Mutating a minibinder against cobalamin biosynthesis protein CbiX

The target is cobalamin biosynthesis protein CbiX from Bacillota.

Target sequence: MKKGLMILAHGSKVDETDQIMTKYLEAVSASVNYDQVEKAYLQMMLPSVEMAFLKFHEMNVRDLTILPFFIFNGNHIRMDIPAKLEEMTQLYPEVKIRLLENIGFDQKMADLIIERVAI

Starting binder sequence: PLSPAEKRRLTRRATRAYVRAVQAARKAQKEAYEAADDDDGDEIDEFFSRLFRLLPRIFLRILRFIRNN

Here is the predicted structure of the unmutated complex.
Amino acid sequence: MKKGLMILAHGSKVDETDQIMTKYLEAVSASVNYDQVEKAYLQMMLPSVEMAFLKFHEMNVRDLTILPFFIFNGNHIRMDIPAKLEEMTQLYPEVKIRLLENIGFDQKMADLIIERVAI
Amino acid sequence: PLSPAEKRRLTRRATRAYVRAVQAARKAQKEAYEAADDDDGDEIDEFFSRLFRLLPRIFLRILRFIRNN
């Protein structure tokens, strides 16, 4: 059974968002044990969640792990992501979804801040 | 009833059309902000928020039609 990983961002009108996401996707893809890794955006940017699901389904991914690439919980995490995933489940009922918690607090993120602000 | 080959062909066409629509919406949004005063930002945000919610709904409706036929 093929395993997929979706790194999920909100999207923005600023093209740099996608450039940064691409760098993270490349780094993550090199070091994880998944058959397919995709970025996806809730709004504005491509690939959208819909396009990413279509691609996973066409590649016969049936176990899909989704990481919301957010530090903070906002309305889009609490409301929009579950609603979107319900739509995807209705279209692709054969895909089993494991939705992870967002990034939140992580000591590695705090360590990065400490490093960046060092005098 | 659609054959598997017809389903794949129609899916590719729908995906291309959707991609073009999203790219056009992003370009239009950028142009709207470049032309706007700071006070116009909320109106631009509201219009494009509705558009970016609509486009994937249309895409999903087409994908569902292809899958079910």

All structures and binding outcomes here are computed predictions, not measurements.

The first candidate carries p.Gln29Asp, in the binder's first helix, where Gln29 rests against target Lys13. The mutation appears beneficial to predicted binding, and the candidate becomes the incumbent, the design on which further mutations are made. Asp29 keeps the contact and adds a salt bridge to Lys13, so charge pairing probably explains the gain.

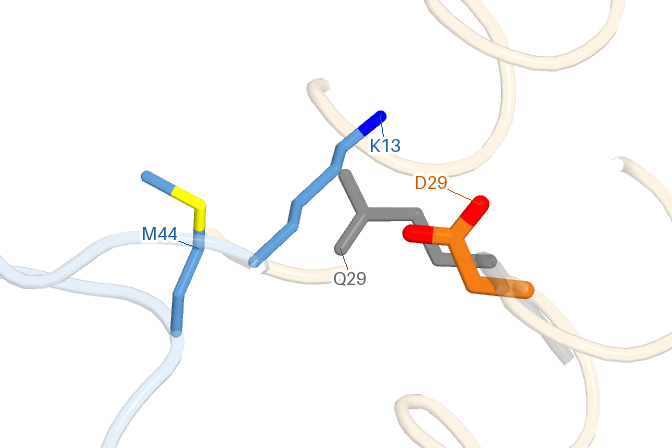
The p.Gln29Asp mutation, with the old side chain gray, the new one orange, and target Lys13 and Met44 blue. The close-ups each come from a single predicted structure, whose polar contacts are dashed; the discussion ignores those that don't recur across predictions.

In p.Tyr18His/p.Pro56Asn/p.Leu60Val, the outgoing Tyr18 hydrogen-bonds to target Ser48 and touches Leu46 and Met51. On the second helix, Pro56 grazes target Glu50, and Leu60 meets target Glu87 and Met88. Predicted binding improves, and all three mutations are kept. His18 retains the Ser48 bond, while Asn56 and Val60 both settle against Glu50. A closer fit there may help, though no single mutation can be credited.

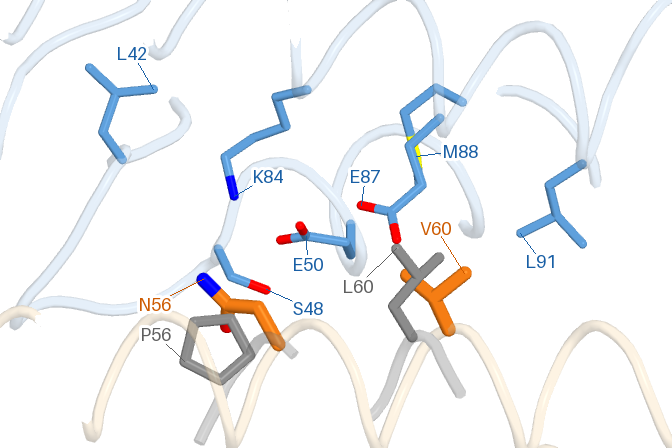
The p.Pro56Asn/p.Leu60Val mutations near target Glu50, Glu87 and Met88.

The pair p.Lys30Ile/p.Arg67Lys replaces two salt-bridging residues: Lys30 pairs with target Asp15 and touches Lys13, while Arg67 pairs with target Glu94 and hydrogen-bonds to the Leu91 backbone. Modelled association is favored over the incumbent's, and both mutations carry forward. Ile30 still touches Lys13 and Lys67 keeps the backbone bond, but both bridges vanish. Although binder Arg26 gains contact with target Met44, the contacts do not clearly explain the improvement.

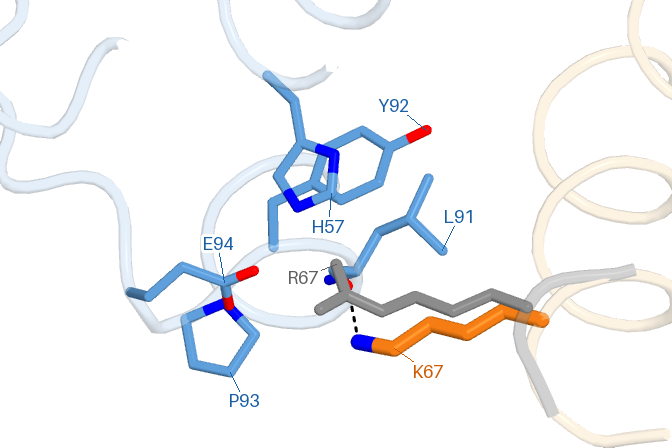
The p.Arg67Lys mutation near target Leu91 and Glu94.

Next, p.Tyr33Ser/p.Leu55Ile changes a tyrosine lying against target Lys13 and a leucine with no lasting target contact. The pair appears beneficial to computed binding and joins the incumbent. Ser33 hydrogen-bonds to Lys13, binder Asp29 nestles against the same lysine, and Ile55 remains unengaged. Small polar partners plausibly suit the lysine's charged tip, although an indirect contribution from Ile55 is possible.

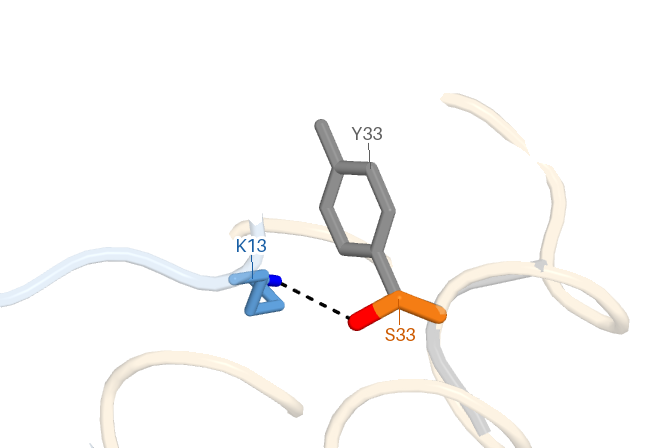
The p.Tyr33Ser mutation beside target Lys13.

The candidate p.His18Gln/p.Arg53Glu alters the histidine bonded to target Ser48 and a second-helix arginine that hydrogen-bonds to target His76 and pairs with Asp80. Predicted binding is greatly reduced, so the incumbent stays. Gln18 touches target Met51 but misses Ser48, and Glu53 turns to target Lys84. Either set of lost polar bonds could be responsible.

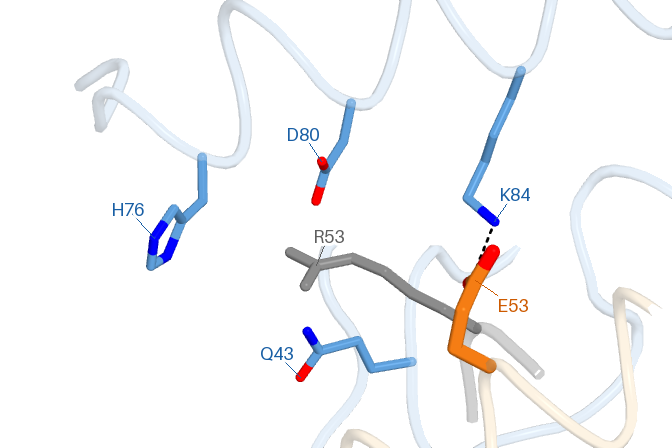
The p.Arg53Glu mutation near target His76, Asp80 and Lys84.

With p.Gln23Met, the residue replaced lies against target Leu46. Expected association is on par with the incumbent's, and the mutation is set aside. Met23 touches the same leucine, suggesting that extra hydrophobicity adds little here.

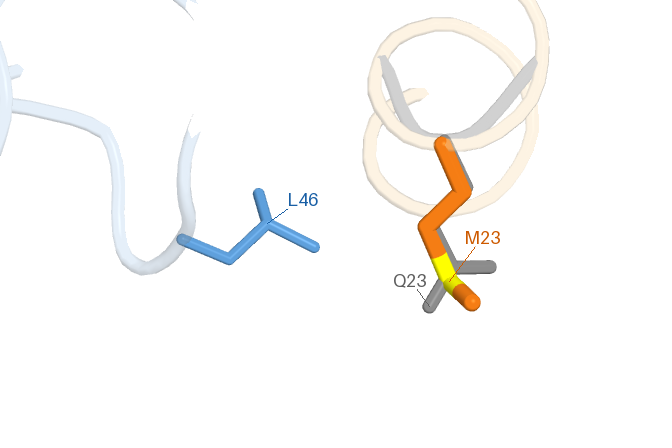
The p.Gln23Met mutation beside target Leu46.

Near the binder's C-terminus, p.Lys67Met replaces the lysine bonded to the backbone of target Leu91. It appears inconsequential for predicted binding and is not adopted. Met67 lies against target Leu91 and Tyr92, so nonpolar contact may offset the lost bond.

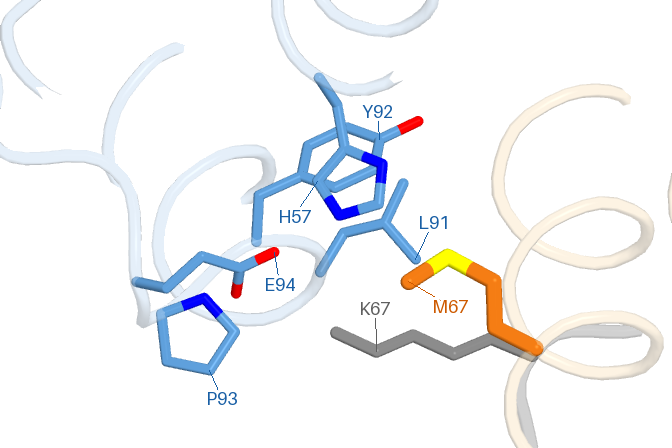
The p.Lys67Met mutation near target Leu91 and Tyr92.

In p.Arg53His/p.Asn56Trp, the outgoing arginine engages target His76 and Asp80, while the asparagine bonds to the backbone of target Leu42 and touches Glu50. Computed binding falls sharply, and neither mutation is kept. His53 makes only a hydrogen bond to Asp80, and Trp56 leans on target Glu50 and Lys84 without the backbone bond. Added bulk apparently cannot replace the polar links, though the two effects cannot be separated.

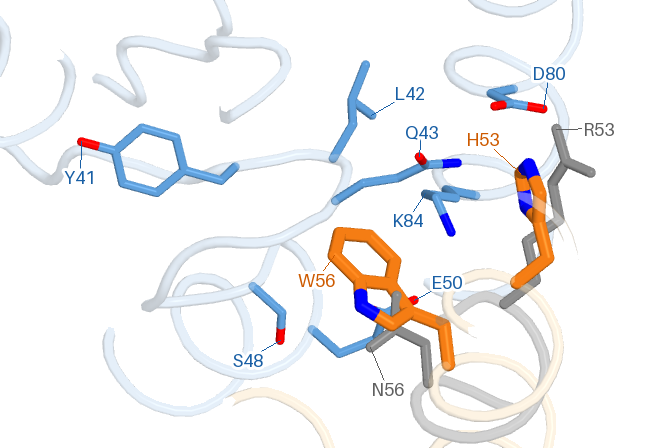
The p.Arg53His/p.Asn56Trp mutations near target Leu42, Glu50, Asp80 and Lys84.

Along the second helix, p.Asp45Glu/p.Phe59Met/p.Leu63Glu changes an aspartate paired with target Lys13, a phenylalanine against target Glu50 and Met51, and a leucine against target Leu91. Predicted association is strongly disfavored relative to the incumbent, which stands. No reliable bound arrangement emerges, so the new contacts are unknown. Placing a charge against nonpolar Leu91 is one possible cause.

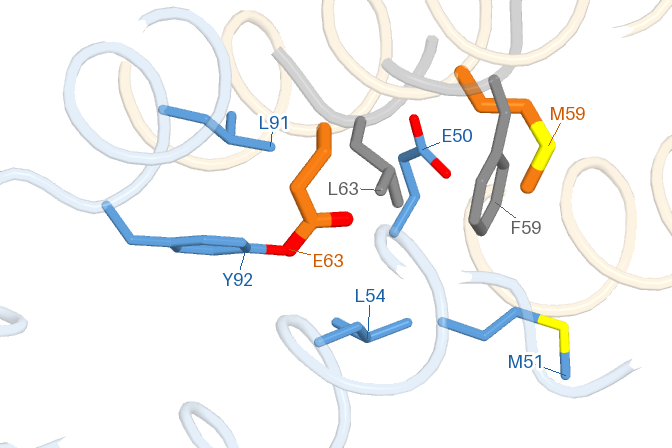
The p.Phe59Met/p.Leu63Glu mutations, superimposed on the earlier design's pose, near target Glu50, Met51 and Leu91.

The pair p.Val19Leu/p.Arg26Leu sits on the first helix. Val19 touches target Leu46 and Met51, while Arg26 forms a salt bridge with target Asp15 and hydrogen-bonds to the backbones of Ser12, Lys13 and Met44. The pair appears detrimental to modelled binding and is dropped. Leu19 loses Met51, and Leu26 touches Lys13 and Met44 without any polar bonds. The missing arginine network is a likely cost.

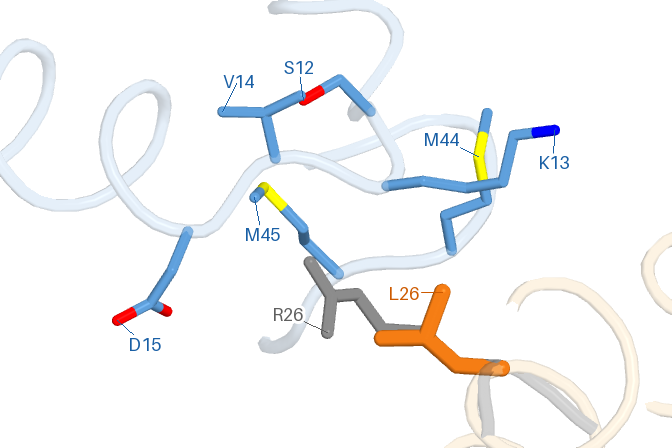
The p.Arg26Leu mutation near target Ser12, Lys13, Asp15 and Met44.

Alone, p.Phe59Ile replaces the ring lying across target Glu50 and Met51. Predicted binding is reduced, so Phe59 stays. Ile59 reaches only Glu50, and binder Val60 loses target Met88. The shorter, branched side chain probably fills this space less well.

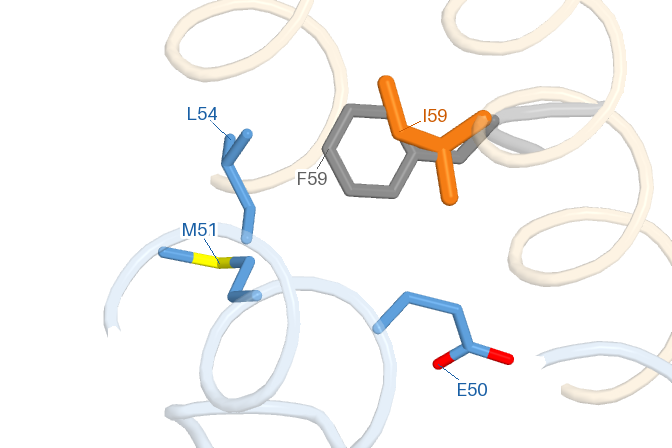
The p.Phe59Ile mutation near target Glu50, Met51 and Leu54.

The candidate p.Val19Phe/p.Arg26Ala/p.Leu63Phe alters the valine against target Leu46 and Met51, the arginine bonded to the target's loops, and the leucine against target Leu91. Computed association is heavily disfavored, and the incumbent remains. The binder shifts: Phe19 meets target Met51 and Leu54, Ala26 scarcely reaches target Leu46, and Phe63 stays on Leu91. Binder His18 also loses target Ser48 and Met51. Lost anchoring and added bulk may both contribute.

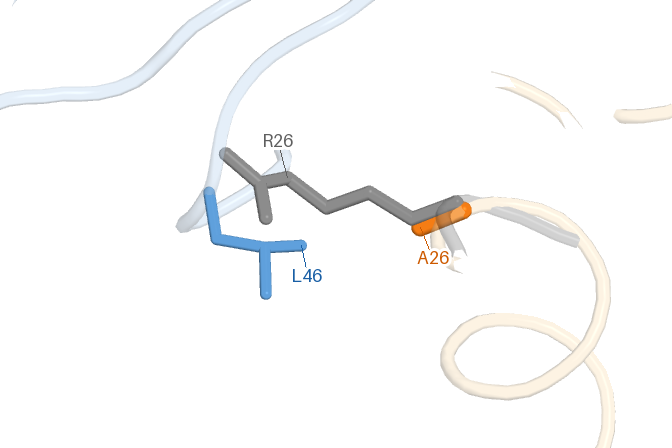
The p.Arg26Ala mutation near target Leu46, with the old binder superimposed on the new pose.

In p.Arg53Asn/p.Lys67Arg, the old residues bond to target His76 and Asp80 and to the target Leu91 backbone, respectively. The pair appears inconsequential for expected binding and is not retained. Asn53 instead hydrogen-bonds to target Gln43, while Arg67 keeps the backbone bond, touches target Tyr92 and pairs with Glu94. Either the Arg53 bonds are dispensable or the new contacts compensate.

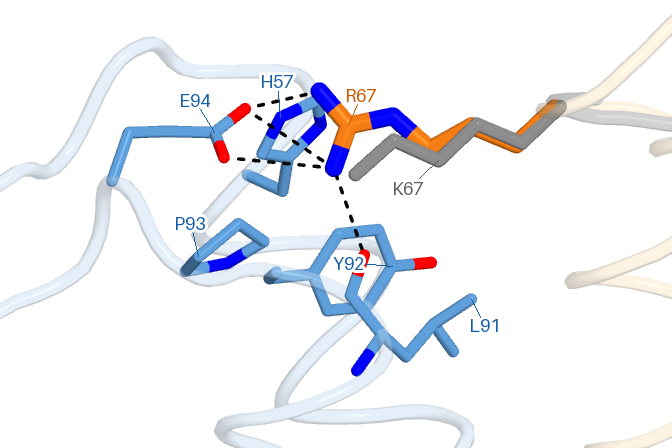
The p.Lys67Arg mutation near target Leu91, Tyr92 and Glu94.

The combination p.Arg26Tyr/p.Phe52Gly replaces the loop-binding arginine and a phenylalanine resting on target Gln43 and Met44. Modelled binding is reduced, leaving the incumbent in place. Tyr26 hydrogen-bonds to target Asp15 and the Lys13 backbone, but Gly52 makes no stable contact. Binder Arg53 loses its salt bridge and Asn56 its backbone bond. Both the thinner polar network and the missing ring at position 52 could matter.

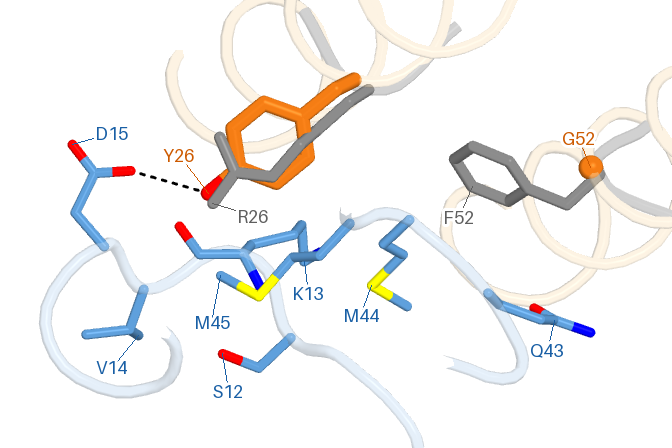
The p.Arg26Tyr/p.Phe52Gly mutations near target Lys13, Asp15, Gln43 and Met44.

The mutation p.Val19Thr puts a similarly sized polar residue where valine touches target Leu46 and Met51. Predicted association is on par with the incumbent's, and Val19 stays. Thr19 touches only Leu46, as Leu19 does. Losing Met51 here thus seems tolerable, which points toward Arg26 as the costlier loss in p.Val19Leu/p.Arg26Leu.

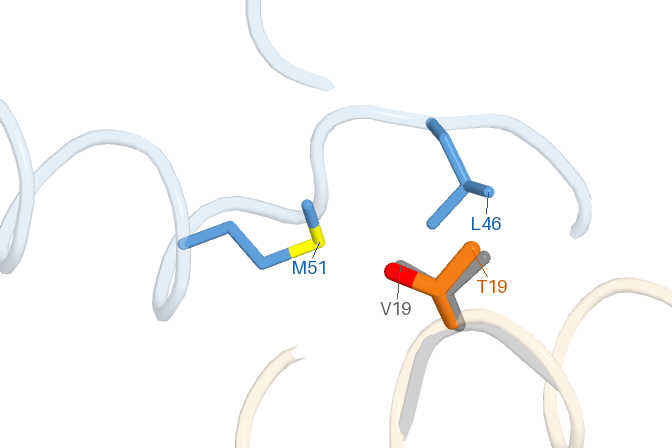
The p.Val19Thr mutation near target Leu46 and Met51.

In p.Asn56Gln/p.Arg57Leu, the outgoing asparagine bonds to the target Leu42 backbone and touches Glu50, while the arginine only brushes target Glu87. The pair appears inconsequential for computed binding and is set aside. Gln56 preserves both contacts and adds a hydrogen bond to target Lys84, Leu57 has no lasting partner, and binder Val60 loses target Met88. Either amide seems able to serve at position 56.

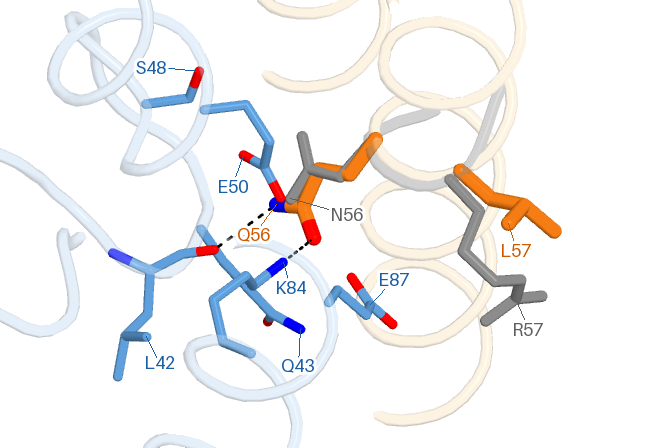
The p.Asn56Gln/p.Arg57Leu mutations near target Leu42, Glu50, Lys84 and Glu87.

The best design overall carries p.Tyr18His/p.Gln29Asp/p.Lys30Ile/p.Tyr33Ser/p.Leu55Ile/p.Pro56Asn/p.Leu60Val/p.Arg67Lys. It is predicted to bind far better than the starting binder, with a confidently modelled interface.

Final binder sequence: PLSPAEKRRLTRRATRAHVRAVQAARKADIEASEAADDDDGDEIDEFFSRLFRLINRIFVRILRFIKNN

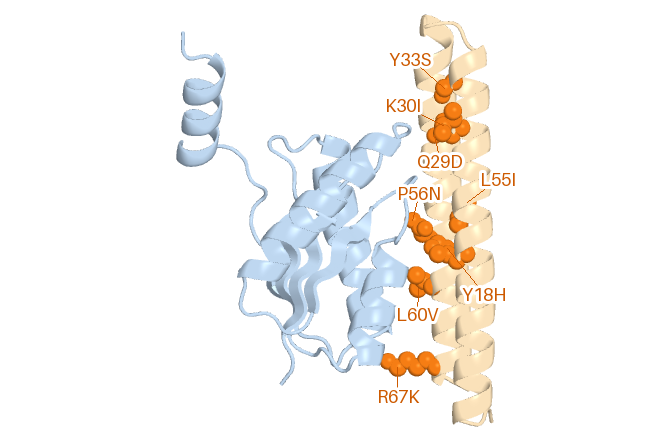
The final complex, with the target pale blue, the binder pale orange, and side chains that differ from the start as orange spheres.

The predictions favor a binder that surrounds target Lys13 with acidic and small polar side chains: Asp29, whose benefit is seen in isolation, alongside Ser33 and Asp45. They also favor binder Arg26, which links target Asp15 to the backbones of two loops. On evidence from combined mutations, binder position 18 is best served by a ring that hydrogen-bonds to target Ser48, and position 56 by an amide that reaches the target Leu42 backbone. The preferred nonpolar contacts place binder Phe59 across target Glu50 and Met51 and, less certainly, binder Phe52 on target Met44 and binder Leu63 on target Leu91.

Binder positions 19, 23 and 67 tolerate threonine, methionine and methionine, respectively, without predicted gain. The predictions argue against replacing Arg26 or the Phe59 ring. They also advise caution with binder Gln18, Phe19, Glu45, Gly52, Glu53, His53, Trp56, Glu63 and Phe63, each seen only in an unfavorable combination.